# Mutating a minibinder against an Amycolatopsis cupin domain-containing protein

The target was a cupin domain-containing protein from Amycolatopsis.

Target sequence: MSLVTLSEAPAIDNNNGFVFRPLAVPSRGSTELAIWQLEVAPGAKSERHTVSKEEVFLLRAGSISIEVGDEAHSPAVGDAVILPPETPLLLSNPGDEPAVLTVCTSRGIEGKLNGMVIAPPWAQ

Starting binder: NEVETEEEKKMILRMAEYQLRISKKHKKKGGKKLSDDVKKLFKLYKKVKGDGDADDDDFRELKKLLQKMLSKLA

Modelled complex:
């Protein structure tokens, strides 16, 4: 199946203001890539963590702050931010409107925080 | 924190399976001992998957634990 629809994607709510909707992920037919929509509620902030593979964040709506290592970025809509593997990441939405991103990575990505390895279900 | 649908229950189980698979993989590679959250996840998953005695409270607890583990990621 070559077409995957966002409307049929399950929502994965992490209960901290981040809602992930898998798009092109292995469980839906991809073989090499994992791509999902991410919605970030106003005021939401992740912990500082790393991932095992490169991620690209494409801002589609709203505003977002993305920290990559020691660099803080505020991309415009349409911009992309590249997160290298094993580089600290922190996402936050300091604004008062939701932010919507497309996130792209390679199949098999793992998150790491405080020594624990986490399998992001939105990438499976 | 309610678990209302069969589809949601299936998703919760799949999420737990993915996490346990990764945790076991990293333990085999000489990783650190499993965290208390991963141990609790394993016990809850086995109860829900294997015992047949699971109820909606068991699924809610499993969902809550998964959300706790995922709440810090982006």
């Amino acid at each position: 199946m070559s077409l995957v629809t966002l409307s049929e994607a399950p929502a994965i709510d992490n209960n901290n203001g981040f809602v992930f909707r898998p798009l092109a992920v292995p469980s839906r037919g991809s073989t090499e890539l994992a791509i999902w929509q991410l919605e970030v509620a106003p005021g939401a902030k992740s912990e500082r963590h790393t991932v095992s593979k490169e991620e690209v964040f494409l801002l589609r709506a709203g505003s977002i702050s993305i920290e990559v290592g020691d660099e803080a970025h505020s991309p415009a809509v349409g911009d992309a931010v590249i997160l290298p593997p094993e580089t600290p990441l922190l996402l936050s939405n300091p604004g008062d409107e939701p932010a919507v991103l497309t996130v792209c990575t390679s199949r098999g990505i793992e998150g790491k925080l405080n020594g624990m390895v986490i399998a992001p279900p939105w990438a499976q | 924190n309610e678990v209302e649908t069969e589809e949601e229950k299936k998703m919760i189980l799949r999420m737990a399976e993915y996490q346990l698979r990764i945790s076991k993989k990293h333990k085999k590679k000489g990783g650190k001992k499993l965290s208390d959250d991963v141990k609790k996840l394993f016990k809850l998953y086995k109860k829900v998957k294997g015992d047949g005695d699971a109820d909606d409270d068991d699924f809610r607890e499993l969902k809550k634990l998964l959300q706790k583990m995922l709440s810090k990621l982006a």

All structures and binding changes described here were predicted by computer, and none was measured experimentally.

## K25H/S71H

In the binder, K25 on helix 1 formed a salt bridge with target E110, and S71 on helix 3 hydrogen-bonded through its backbone to target N14 and N16. Predicted affinity was about the same, so the starting design remained the running best. H25 made no lasting contact, while H71 kept the backbone bonds, added one to N14 and rested against N16. A loss and a gain may have cancelled, or neither mattered much.

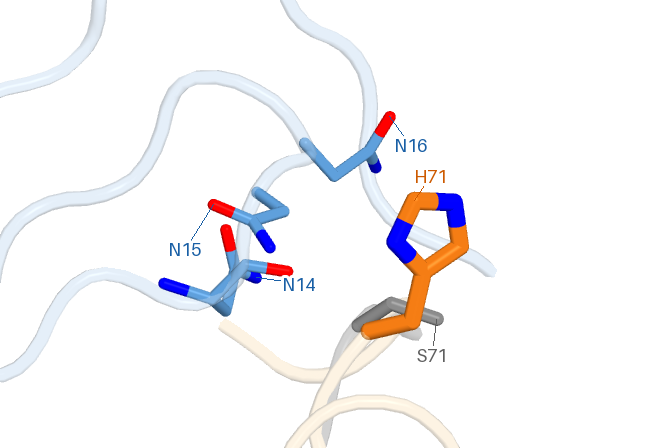
S71H beside target N14, N15 and N16, with the old side chain gray, the new one orange and target residues blue. In every panel, a dashed line is a polar contact in that particular model; the discussion ignores those that don't recur across predictions.

## Q19R/S23Y

On helix 1, Q19 hydrogen-bonded to the backbone of target V117 and A119 and lay against I118, while S23 only grazed V117. By the model, this mutant was less likely to bind. It could not be placed reliably on the target. Two larger side chains may have crowded that stretch, but their effects could not be separated.

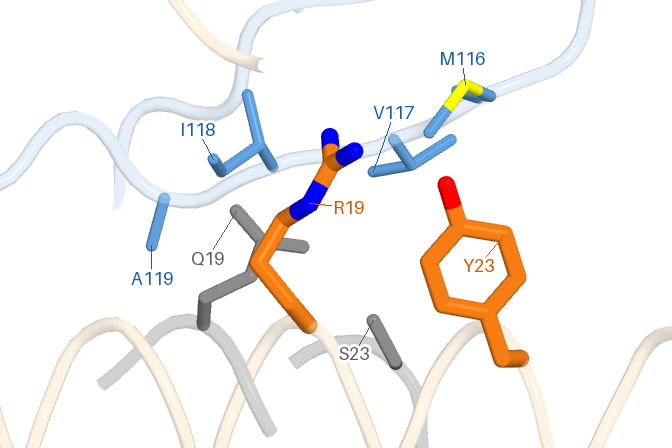
Q19R/S23Y near target M116, V117, I118 and A119.

## A74M

The binder's last residue, A74, touched target F18 and L91 and bonded through its backbone to H49. Methionine lowered predicted affinity. No dependable pose emerged, perhaps because the space that held a methyl group could not take a longer chain.

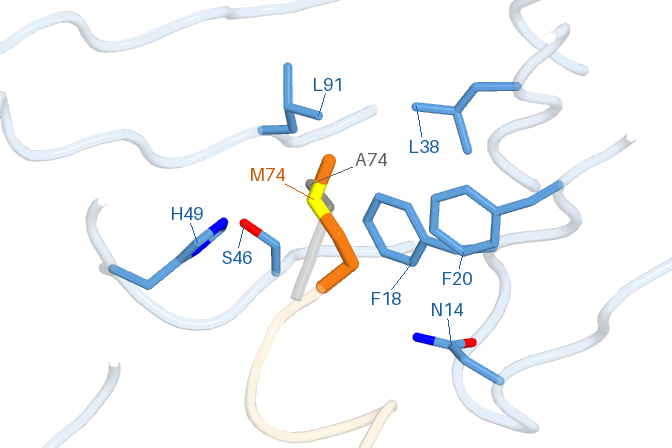
A74M among target F18, F20, H49 and L91.

## S71L

This mutation replaced the helix 3 serine whose backbone bonded to target N14 and N16. The model judged binding less likely and left the pose uncertain. Since histidine had been tolerated, size alone was an unlikely cause; a bulky, purely nonpolar group may have been a poor neighbor for the asparagines.

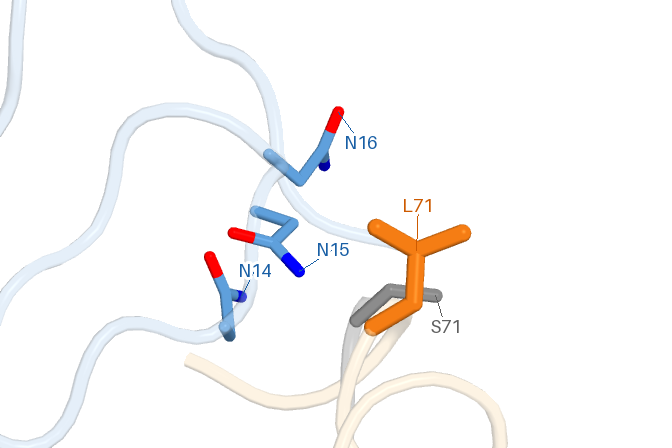
S71L next to target N14, N15 and N16.

## L70M

L70, on helix 3, lay against target P121 and W122, with a backbone bond to N14. Predicted affinity hardly moved, and the mutation was not kept. M70 lost that bond but touched I12, N14, P121 and W122, and binder Q67 gained a hydrogen bond to target N15. Either flexible hydrophobic residue seemed adequate here.

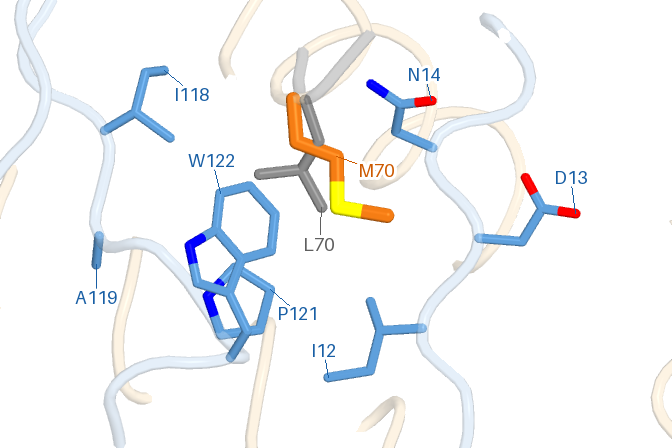
L70M with target I12, N14, P121 and W122.

## K72P

In the binder's C-terminal tail, K72 shared a backbone-to-backbone hydrogen bond with target E47 and touched E47 and L113. Predicted affinity was higher with proline, making this mutant the running best. P72 retained all those contacts, and binder M69 now reached target I118. Proline restricts backbone rotation, so it may have held the tail in its bound shape.

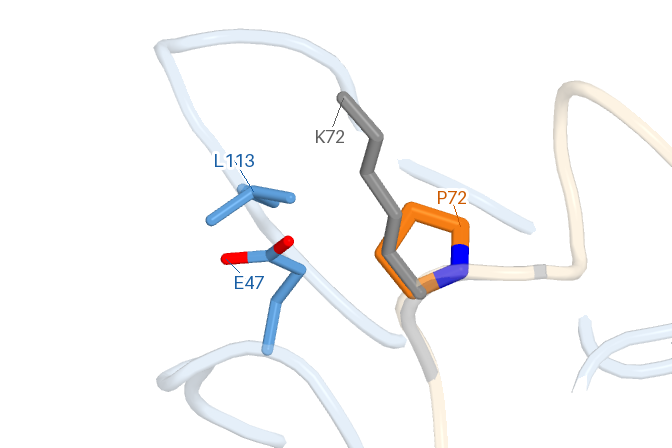
K72P beside target E47 and L113.

## A74Q

Glutamine replaced the terminal alanine that nestled against target F18 and L91 and bonded to H49. This mutant was far less likely to bind, according to the model. As with methionine, no trustworthy pose was found. Both results suggested a tight space, whose hydrophobic lining would also suit an amide poorly.

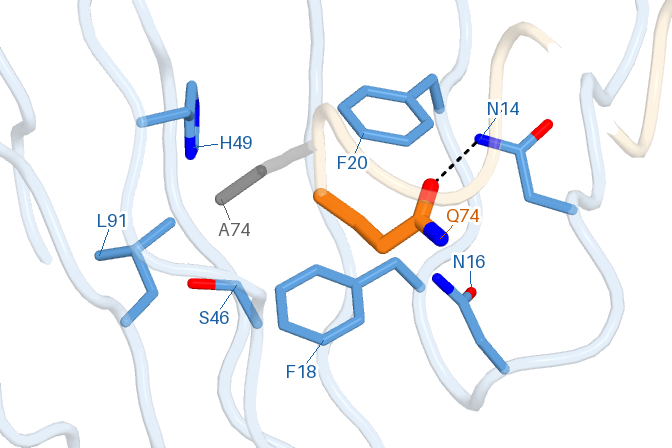
A74Q among target F18, F20, H49 and L91.

## Q19F

Here Q19 changed alone, giving up the helix 1 amide that bonded to the backbone of target V117 and A119. Predicted affinity fell sharply. The model could not settle on a binding position. A phenyl ring cannot supply those hydrogen bonds, and its bulk may also have obstructed the approach to I118.

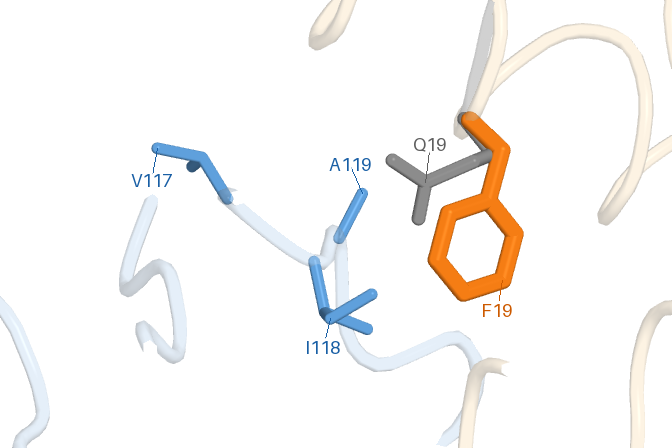
Q19F laid onto the earlier design's pose, by target V117, I118 and A119.

## Q67Y

Q67, on helix 3, hydrogen-bonded to the backbone of target D13 and touched N15. Tyrosine made binding less likely in the model. Y67 merely leaned on D13, and binder M11 lost contact with target P10. The rigid ring probably could not place its hydroxyl where the amide had bonded.

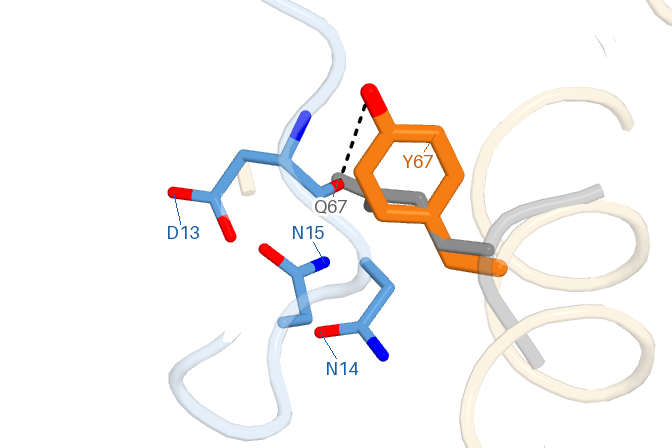
Q67Y alongside target D13, N14 and N15.

## Q67L

Leucine was next to replace the glutamine bonded to target D13. Predicted affinity was lower than the running best's. L67 touched N14 and N15 but made no hydrogen bond. Both replacements lost the D13 bond, suggesting that this polar loop favored a well-placed amide over simple contact.

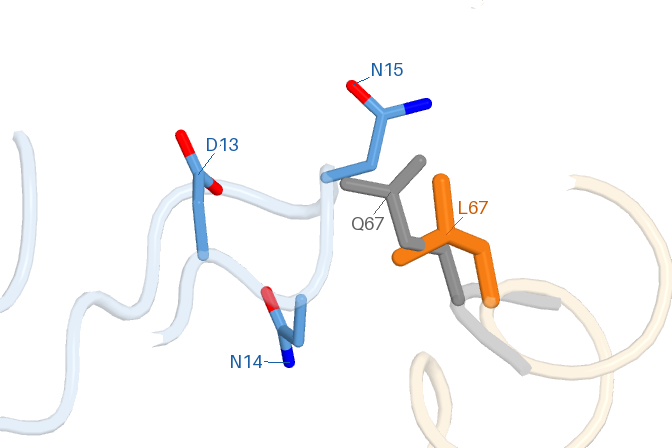
Q67L alongside target D13, N14 and N15.

## L73F

In the tail, L73 sat against target H49, I118 and W122, its backbone bonded to N14. Predicted affinity rose, and the mutation joined K72P in the running best. F73 kept N14, H49 and I118 and traded W122 for G111, K112, L113 and M116, while binder M69 left I118. The broad ring apparently filled this pocket more completely than leucine.

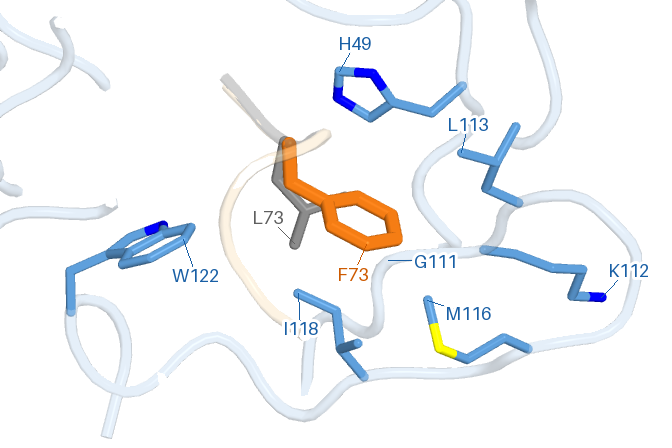
L73F among target H49, G111, K112, L113, M116, I118 and W122.

## Q19D/S71A

Binder Q19 bonded to target V117 and A119 and touched I118; binder S71 bonded to N14 and N16. Together, the mutations made binding much less likely by the model. A71 preserved both backbone bonds, whereas D19 held only A119. The shorter, charged aspartate, which normally cannot donate a side-chain hydrogen bond, was the likelier cause, though it was not tested alone.

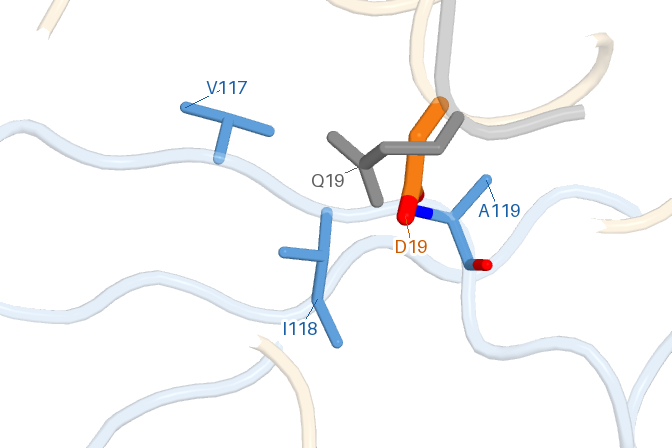
Q19D near target V117, I118 and A119.

## M11L/I22A

On helix 1, M11 touched target P10, and I22 lay against E110, V117 and A119. The double mutant had higher predicted affinity and became the running best. L11 only brushed P10 and I12, and A22 scarcely reached E110 and A119, so the contacts did not explain the gain. Both new residues favor helices, which might have helped, but neither could be credited individually.

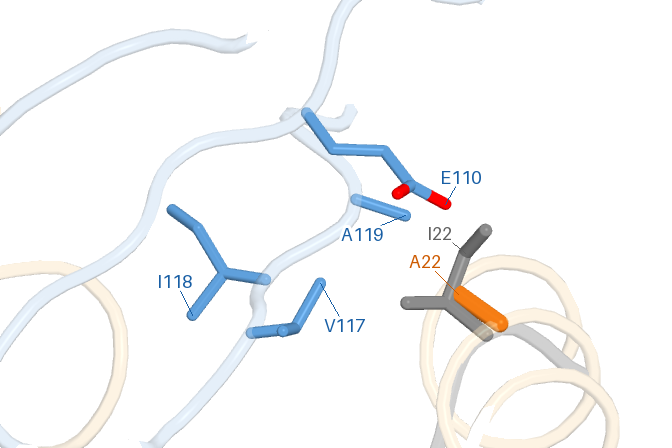
I22A facing target E110, V117, I118 and A119.

## F73A

In the running best, the tail's F73 touched target H49, G111, K112, L113 and I118 and bonded to N14. Alanine caused a large drop in predicted affinity. A73 kept the backbone bond but otherwise touched only W122, and binder Q19 lost contact with target I118. Alanine, leucine and phenylalanine thus ranked in order of size, consistent with a pocket that rewarded filling.

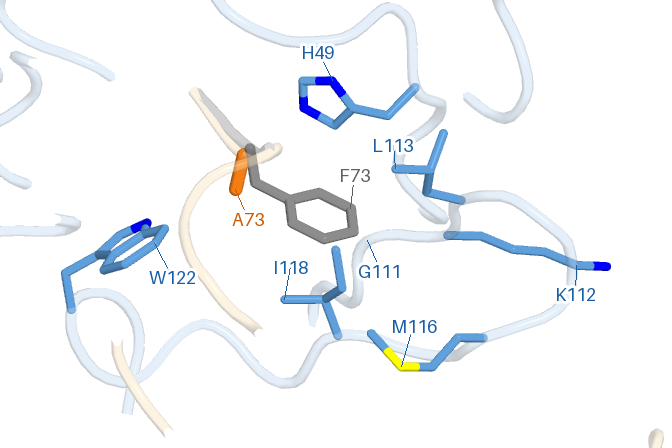
F73A among target H49, G111, K112, L113, I118 and W122.

## H26D/S71A

H26, on helix 1, hydrogen-bonded to target E110 and touched V117, while S71 made its backbone bonds to target N14 and N16. The model rated binding about equally likely, and the running best stood. D26 kept only the V117 contact, and A71 kept both bonds. The E110 bond seemed dispensable, and tolerance of alanine here cast further suspicion on Q19D in the earlier pair.

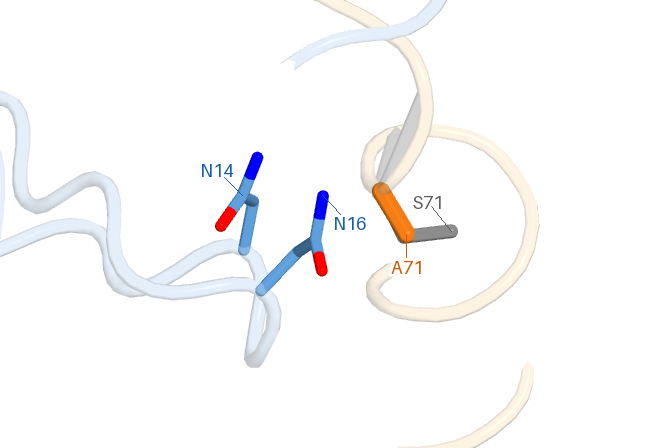
S71A next to target N14 and N16.

## S71N

Asparagine replaced the serine facing target N14 and N16. Predicted affinity was essentially unchanged, so serine stayed. N71 preserved the backbone bonds, added hydrogen bonds to the backbone of N14 and N15, and touched N16. These additions may only have replaced bonds to water, bringing little net benefit.

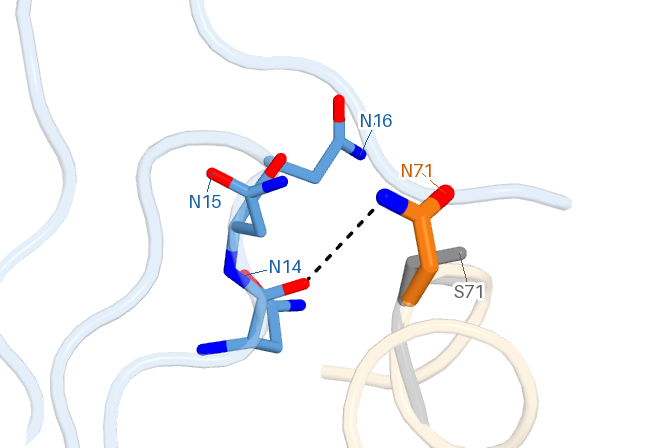
S71N next to target N14, N15 and N16.

## L11V/P72N

L11 on helix 1 grazed target P10 and I12, and P72 in the tail bonded to E47 and touched E47 and L113. Predicted affinity was far lower for this mutant. V11 still grazed P10, and N72 kept proline's contacts. Binder M69 and L70 reached target I118, while binder Y18 lost target P121. These modest shifts hardly explained the drop. A looser tail, valine's weaker preference for helices, or both could have been responsible.

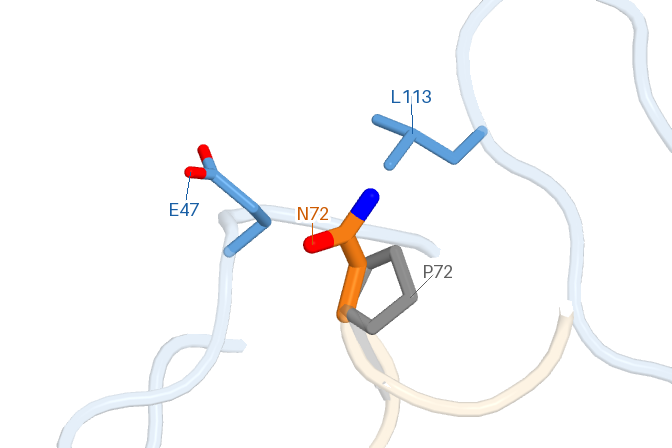
P72N beside target E47 and L113.

## L11I/K25L

Both positions lay on helix 1, where L11 lightly touched target P10 and I12 and K25 paired with E110. The mutant was less likely to bind, by the model. I11 rested on P10, L25 had no stable partner, and binder M69 and L70 reached target I118. The lost salt bridge may have contributed, although K25H/S71H had tolerated that loss. Isoleucine, β-branched like valine, may also have suited the helix less well.

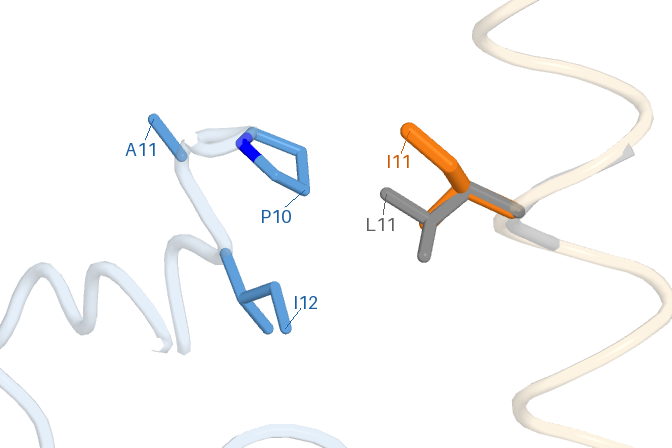
L11I near target P10, A11 and I12.

## The resulting design

The overall best carried M11L/I22A/K72P/L73F. Its predicted affinity was far higher than the starting design's, and its interface was modelled with confidence.

Final binder: NEVETEEEKKLILRMAEYQLRASKKHKKKGGKKLSDDVKKLFKLYKKVKGDGDADDDDFRELKKLLQKMLSPFA

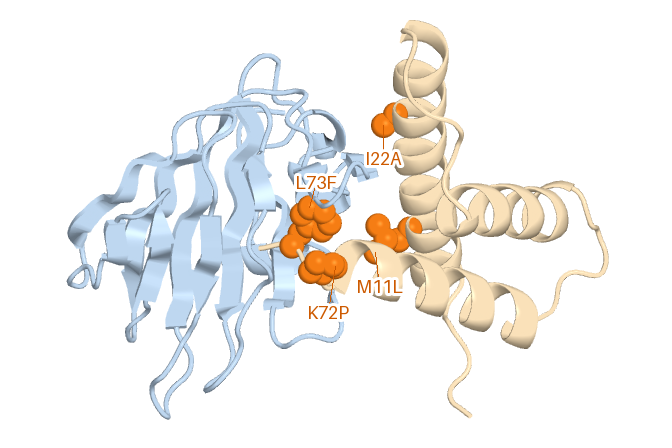
The final complex, with the target pale blue, the binder pale orange and side chains that differ from the start as orange spheres.

## What this target wants from a binder

The predictions favored a closely fitted tail: proline at binder position 72 beside target E47 and L113, a large aromatic ring at 73 between H49, residues 111–113 and I118, and a small alanine at 74 against F18 and L91. They also favored glutamines at binder positions 19 and 67, where amides could bond to the target backbone at V117/A119 and D13.

Binder position 70 accepted leucine or methionine against target P121 and W122, which adjoined the untested contacts of binder M15 and Y18. Position 71 worked mainly through its backbone and accepted small or polar residues. Leucine at 11 and alanine at 22 were favored as a pair, while the polar links from 25 and 26 to target E110 appeared less important.

The predictions argued against long side chains at 74, a small one at 73, leucine at 71 and replacing either key glutamine. Extra contacts alone did not reliably raise predicted affinity.